A glutamate on an exposed helix lay at the heart of the site, its carboxylate able to accept hydrogen bonds and its aliphatic stem available for packing. It belonged to a Pseudomonas integrase family protein, possibly represented here by a single domain, and the binder was a 113-residue nanobody. The structures and binding effects described here, however plausible, were computed and never measured.

Target sequence: MALSDTTVRQVRITGNDYTVGDTDGLALNVTARGGKNWRFRYYWAGVQKRMSLGSYRQISLKEARARRDEARALVAQGINPYEHHKQQRGWNITRLQTSMWSHFPNFP

Starting nanobody: DVQLQASGGGSVQAGGSLRLSCVASQNLDSIILMGWYRQVPGSQRERVALIGKRYKHYAGSVEGRFTISRDNAKNSIYLQMNNLKPEDSAVYYCRAYKGGDYWGQGTQVTVSS

Co-folded model of the target and the binder:
């Protein structure tokens, strides 16, 4: 189910952590105190992984989707988005599980 | 949809340098990833380098010698290839990923010992 800007702006502070999903592994994590953080879920070597794409205060829905699309494209190429971040340090993805074997085939 | 034109190939002695260019027909901000691949006869294309808006990735065999870059004003990406070796000889292809794959024409790189 796809998020909208209205939905993201109107999320409620409930006193509990909860998640509102977008498409293709993107979700908004809403903390008990109303913090809003973007997360991306993907599979790597048969294991589900999660990574932070940044806070809503800094990162709009549109930008979160762009970061999701880039991370998804890296996964499709056999590149772990977390390890790629280490090379370039272009954005903060520090909440992801640490390294896994990168045993994906290369292809054009 | 996305048209790519690669250039800058040629012949060079081992230890030399070349700079490949690839011009896209669309604004680079509309393209998720771009990159360079290479192919020798009888082999599959191999990834050399990728570049996104925020990220670069290199094959281990070229890391430290090759640098990928982009220039949004010119809708172009570049591959600066330094300290070239005979095993770098190949046809180099530019690739764009925008929901699908788009490939440029190859440009030949030949490195003599």
């Amino acid at each position: 189910m796809a998020l909208s800007d209205t939905t993201v702006r109107q999320v409620r502070i409930t006193g509990n952590d909860y998640t509102v999903g977008d498409t293709d592994g993107l979700a908004l994590n809403v903390t008990a105190r109303g913090g809003k953080n973007w997360r991306f879920r993907y599979y790597w070597a048969g294991v589900q992984k999660r990574m932070s794409l940044g806070s809503y205060r800094q990162i709009s829905l549109k930008e979160a989707r762009a970061r999701r699309d880039e991370a998804r494209a890296l996964v499709a190429q056999g590149i772990n988005p977390y390890e790629h971040h280490k090379q370039q340090r272009g954005w903060n993805i520090t909440r992801l599980q640490t390294s896994m074997w990168s045993h994906f085939p290369n292809f054009p | 949809d996305v048209q790519l034109q690669a250039s800058g190939g040629g012949s060079v002695q081992a230890g030399g340098s070349l700079r490949l260019s690839c011009v896209a027909s669309q604004n680079l901000d509309s393209i998720i990833l771009m990159g360079w691949y290479r192919q020798v006869p009888g082999s599959q294309r191999e990834r050399v380098a990728l570049i996104g808006k925020r990220y670069k990735h290199y094959a281990g065999s070229v890391e430290g010698r090759f640098t990928i870059s982009r220039d949004n004003a010119k809708n172009s990406i570049y591959l600066q290839m330094n300290n070239l070796k005979p095993e770098d000889s190949a046809v180099y292809y530019c690739r764009a990923y925008k929901g699908g794959d788009y490939w440029g024409q190859g440009t030949q790189v030949t490195v003599s010992s």

Numbering runs sequentially along each chain and follows no antibody scheme. That glutamate, E70, was initially surrounded by the nanobody's I32 in CDR1 and K53, R54 and Y55 in CDR2. Farther along the helix, target Q77 drew hydrogen bonds from framework residues Y37 and R47 and from R95 in CDR3. Each variant was built on the baseline, the best design up to that point.

Checked in silico, the CDR2 replacement K56I looked like a wash. The lysine had packed against target Q88 and made backbone hydrogen bonds to H84 and Q88. In a shifted pose, isoleucine kept the H84 bond and leaned on K86, while the nanobody's Y55 reached target P81, apparently an even exchange.

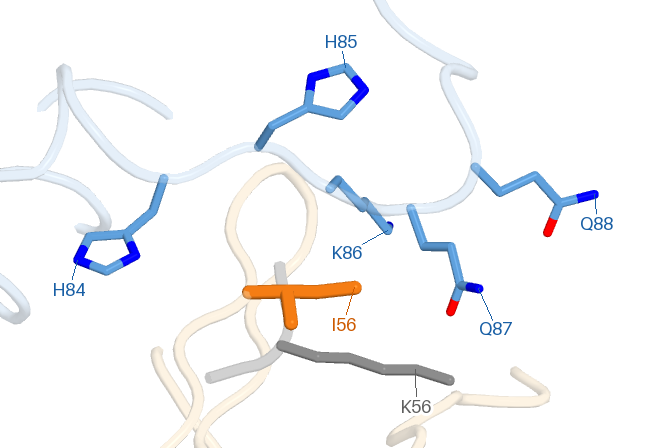
K56I near target H84, K86 and Q88, with the old side chain in gray, the new in orange and target residues in blue. Throughout, dashed lines are the polar contacts of just the one model drawn; the text goes by what most predictions agree on, which may be fewer bonds.

Against the baseline, K53R with R54F, both in CDR2, was predicted to win on binding by a wide margin. R54 had formed salt bridges with target E63 and E70, but beside the like charge of R67. Phenylalanine instead lay across E63, A66, R67 and E70, and R53 took over the E63 salt bridge. The backbones at 54 and 55 gained hydrogen bonds to E70, which the nanobody's L33 now also touched. The pair probably preserved charge pairing while relieving repulsion, though neither replacement could be credited alone. Both entered the baseline.

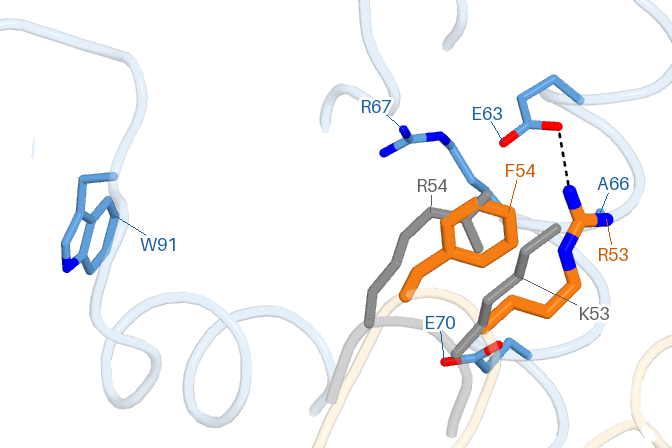
K53R and R54F with target E63, A66, R67 and E70.

In simulations of the complex, the CDR2 variant Y55V was predicted to bind about as favorably as the baseline. Valine lost the tyrosine's contact with target H85 but kept E70, L74 and H84, along with the backbone bond to E70. A large ring seemed unnecessary here.

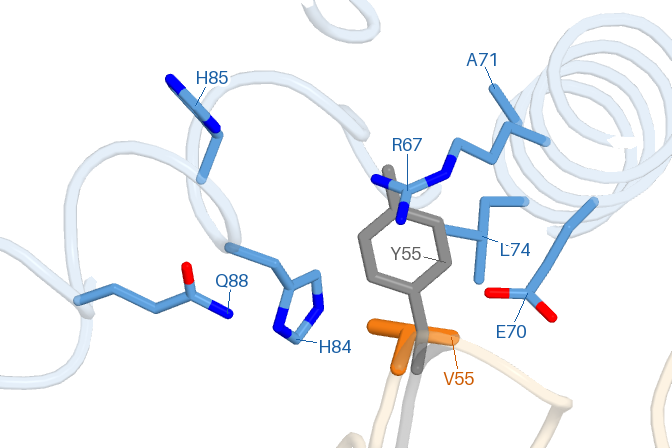
Y55V among target E70, L74, H84 and H85.

R95S, in CDR3, made little computed difference to binding. Arginine had hydrogen-bonded to target Q77, whereas the short serine found no lasting partner. An exposed hydrogen bond may be worth little when water can take its place.

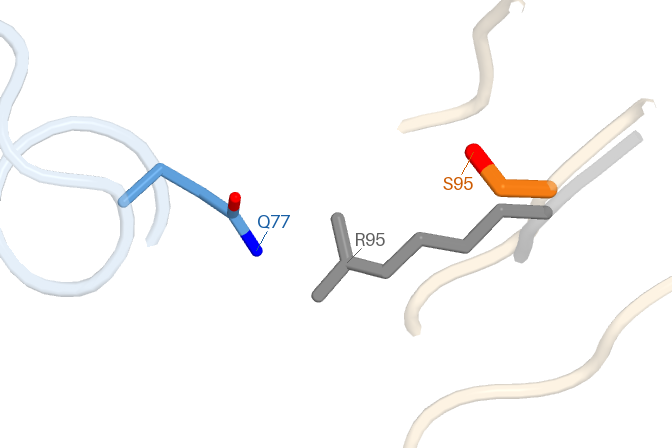
R95S beside target Q77.

Y55F was expected to tie with the baseline on binding. Phenylalanine retained the tyrosine's contacts and added target M51 and A71. Neither the missing hydroxyl nor the wider packing appeared to matter much.

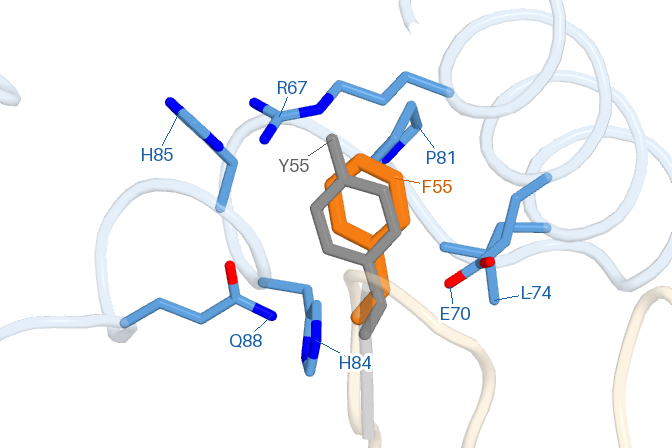
Y55F with target E70, L74, H84 and H85.

The CDR3 variant Y97I was predicted to bind more favorably than the baseline. Tyrosine had rested on target A73; isoleucine packed against Q77, which lost its hydrogen bond from the nanobody's Y37. A compact, branched side chain may have fitted this part of the helix better, although the contacts alone did not establish why. Y97I was carried forward.

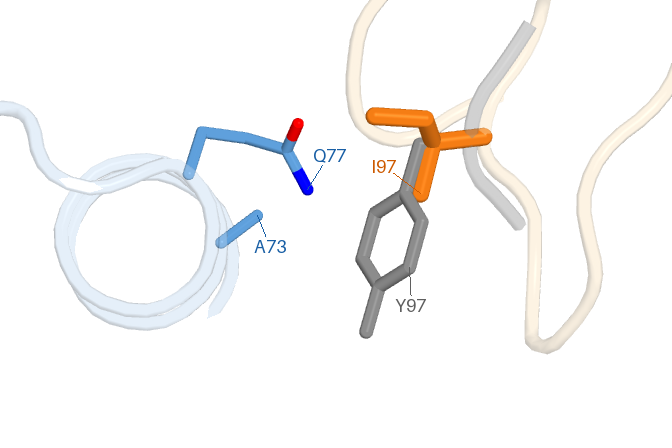
Y97I with target A73 and Q77.

Checked in silico, L50N in CDR2 together with R95P looked like a large downgrade. Asparagine touched target I79 instead of the leucine's partner Q77, and proline gave up the arginine's bond to Q77. The pose moved, breaking the bonds from nanobody R47 to the Q77 backbone and from the K56 backbone to H84, and parting L33 from E70. New contacts from I32 to target D69 and Y37 to Q77 did not compensate. Since serine had been tolerated at 95, the likelier causes were the loss of leucine, proline's constraint on the backbone, or both.

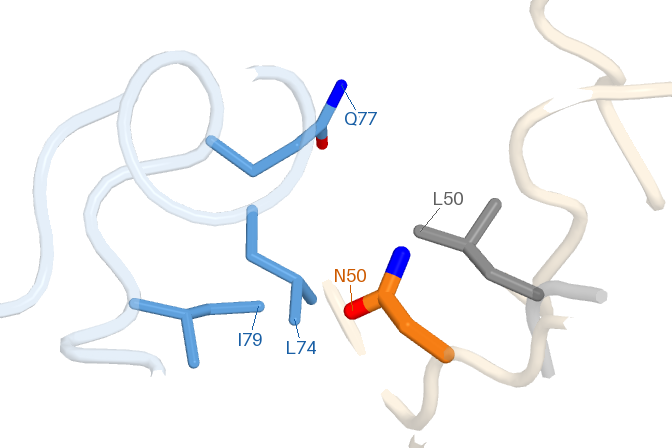
L50N near target L74, Q77 and I79.

Against the updated baseline, K56I was again predicted to tie on binding. A backbone bond to target H84 gave way to packing on K86, suggesting that this position had little preference between a charged and a nonpolar side chain.

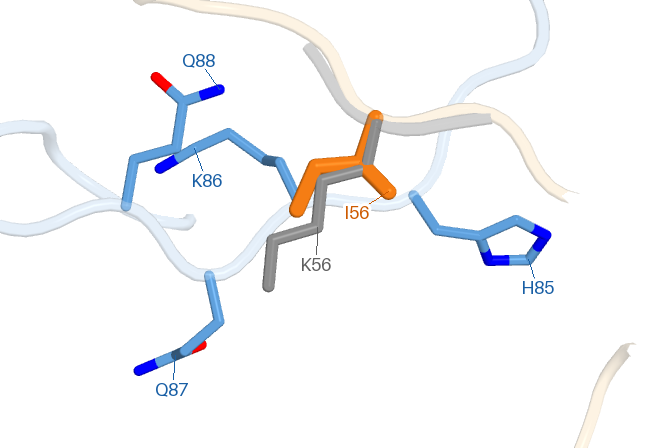
K56I near target H85, K86 and Q88, with the old binder laid onto the new pose.

In the modelled complex, the F54S variant bound far less favorably than the baseline. Serine hydrogen-bonded to target R67 and kept the backbone bond to E70, but could not cover the surface spanning E63, A66, R67 and E70. Although nanobody R53 now packed on E70, L33 and the Y55 backbone both lost hold of it. The ring had probably supported its neighbors as well as supplying its own packing.

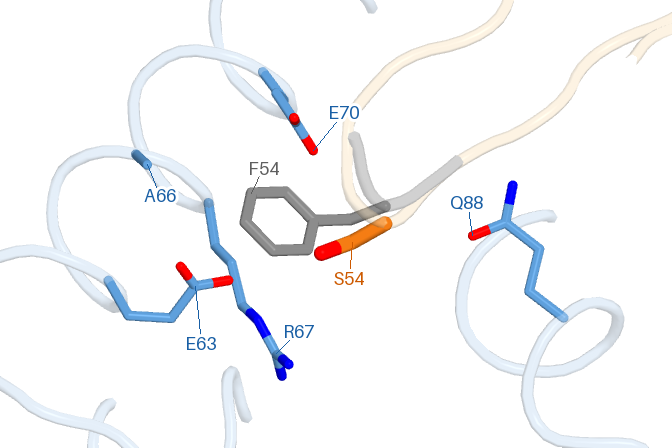
F54S with target E63, A66, R67 and E70.

Y55F, checked in silico on this baseline, once more looked like a wash. Both rings packed on target E70, A71, L74 and H84, and the bond to E70 came from the backbone, leaving the hydroxyl no evident role.

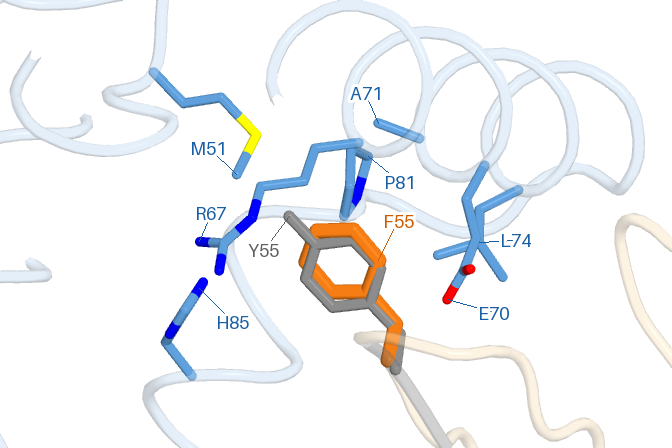
Y55F with target E70, A71, L74 and P81.

F54K was expected to lose to the baseline on binding. Lysine kept the backbone bond to target E70 but traded the ring's packing for a contact with W91 and brought a positive charge close to R67. Despite the nearby glutamates, this spot seemed to suit a flat, neutral side chain better than a cation.

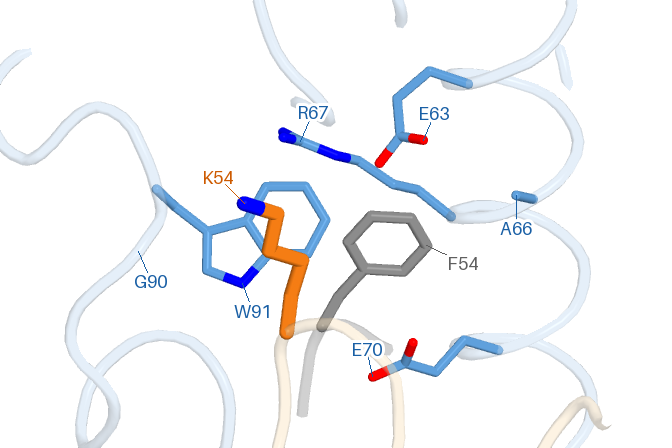
F54K with target E63, R67, E70 and W91.

As modelled, the CDR1 variant I32R bound about as favorably as the baseline. Isoleucine had only grazed target D69, E70 and A73. Arginine packed on D69 and A73 without forming a salt bridge, so proximity to an acidic residue brought no apparent reward.

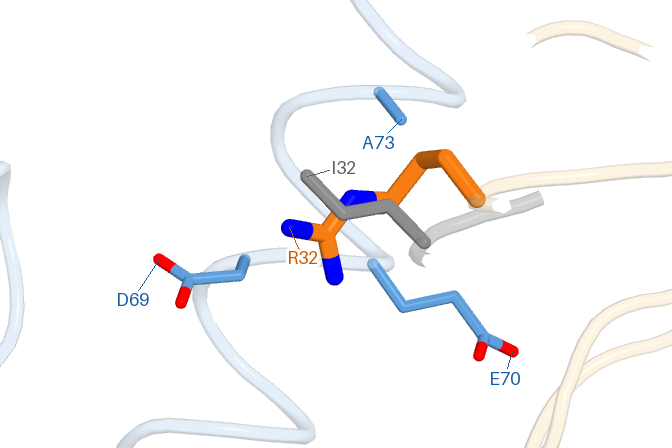
I32R near target D69, E70 and A73.

F54Y looked neutral for binding in silico. Tyrosine reproduced the phenylalanine's packing on target E63, A66, R67 and E70, and its backbone bond to E70. The shared six-membered ring was presumably what counted.

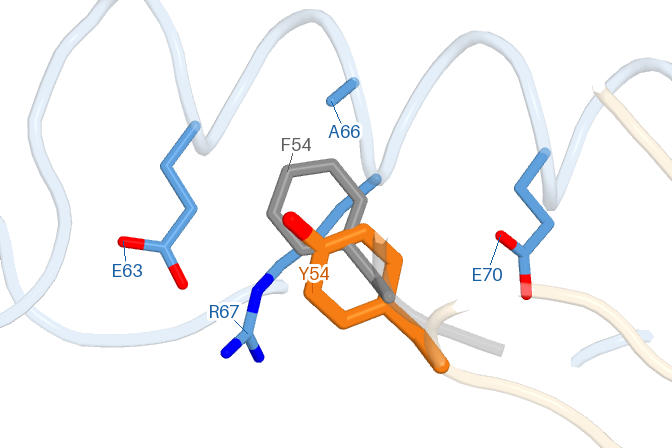
F54Y against target E63, A66, R67 and E70.

Against the baseline, R53Y combined with I97P was predicted to lose on binding. Tyrosine kept the backbone bond to target E70 but forfeited the E63 salt bridge, while proline still touched Q77. The pose shifted, and the nanobody's I32 replaced L33 against E70. The lost charge pair was a plausible cause, but could not be separated from proline's effect on CDR3.

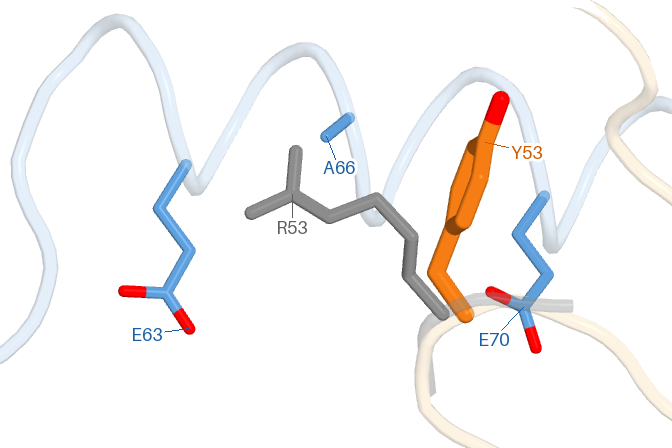
R53Y with target E63, A66 and E70.

The variant carrying L50V and G52D, both in CDR2, was computed to bind far less favorably. Leucine had packed on target Q77 and glycine had lain at the edge of E70, but the new complex could not be placed reliably enough to read its contacts. Aspartate might have crowded and repelled E70, or valine might have fallen short of Q77; both explanations remained conjecture.

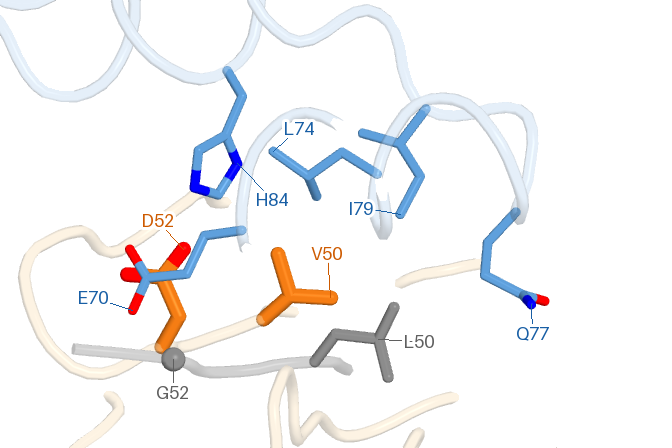
L50V and G52D near target E70, L74, Q77 and I79.

Checked in silico, L33F in CDR1 with F54W looked like a substantial downgrade. F33 touched target E70, A73 and L74, just as leucine had. W54 kept A66, R67 and E70 but exchanged E63 for W91. Such similar contacts did not explain the loss, though either larger side chain may have strained a close fit.

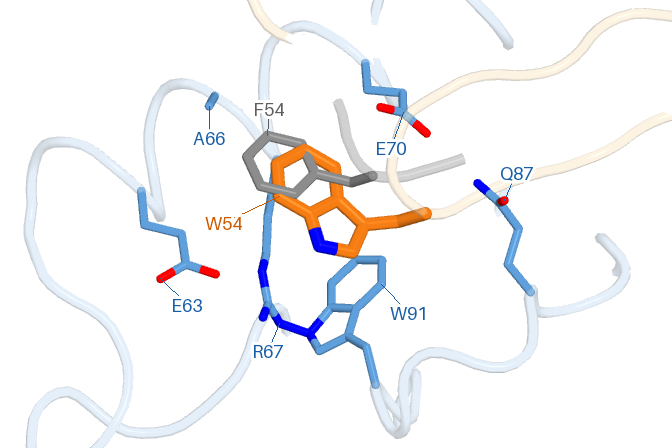
F54W with target A66, R67, E70 and W91.

Y55R was predicted to win on binding against the baseline. Arginine kept the backbone bond to target E70 and the packing on L74 and H84, while giving up the tyrosine's packing on E70 and A71. The nanobody's I32 settled against E70. No new salt bridge appeared, so the cause was uncertain, but a positive charge near an acidic helix face could have supplied something that valine and phenylalanine had not. Y55R joined the baseline.

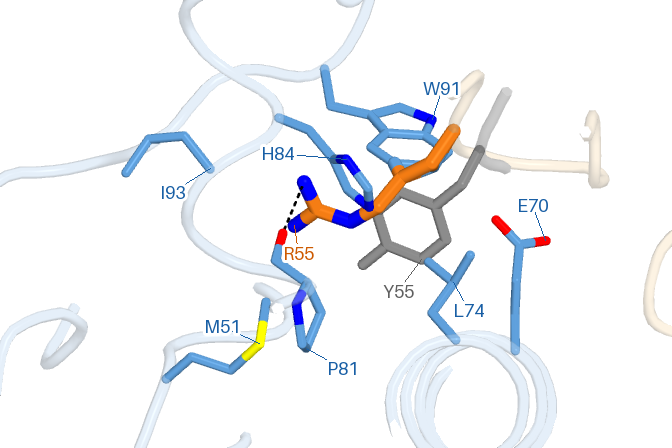
Y55R with target E70, L74, P81 and H84.

Modelled on this background, the F54K variant bound far less favorably than the baseline. Lysine held none of the phenylalanine's contacts with target A66, R67 and E70. As the pose shifted, nanobody R53 lost its salt bridge to E63 and R55 lost both its E70 bond and its L74 packing; only a bond from Y37 to Q77 was gained. Without the ring, and with three cations in a row, the loop apparently could not stay seated.

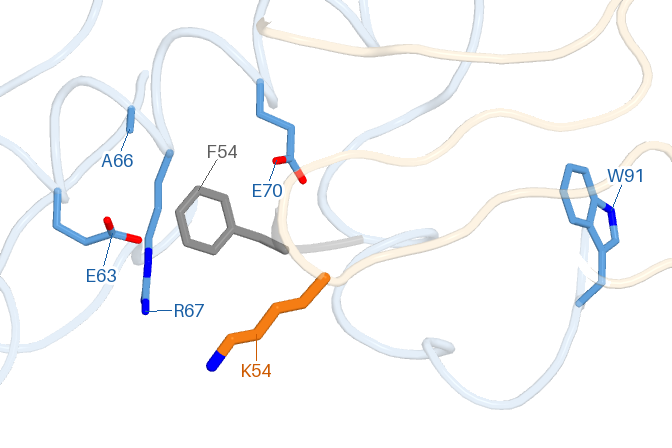
F54K with target E63, A66, R67 and E70.

The best design overall carried K53R, R54F, Y55R and Y97I. It was predicted to bind far better than the starting nanobody, with a confidently modelled interface.

Final nanobody: DVQLQASGGGSVQAGGSLRLSCVASQNLDSIILMGWYRQVPGSQRERVALIGRFRKHYAGSVEGRFTISRDNAKNSIYLQMNNLKPEDSAVYYCRAIKGGDYWGQGTQVTVSS

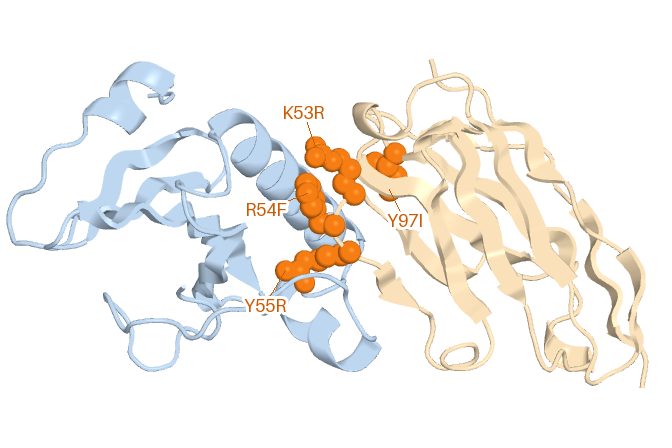
The whole final complex, with the target in pale blue, the binder in pale orange and side chains that differ from the start as orange spheres.

For this target, the predictions favored a CDR2 loop whose backbone at 53 to 55 hydrogen-bonded to E70. The clearest requirement was phenylalanine or tyrosine at binder position 54, lying over target A66, R67 and E70; serine and lysine both fared worse. Arginine was favored on either side, pairing with target E63 from position 53 and packing on L74 and H84 from the more permissive position 55. Near target Q77, isoleucine was preferred to tyrosine at 97.

The rest of the modelled interface rested on the nanobody's L33 against target E70, A73 and L74, L50 against Q77, R47 against Q77 and I79, and H57 against I79 and H84. Binder positions 32, 56 and 95 each tolerated a change of character. The predictions argued against a small side chain or a positive charge at 54. They also cautioned against replacing L50 or R53, aspartate at 52, proline at 95 or 97, and extra bulk at 33 or 54, although those changes were tested only in pairs.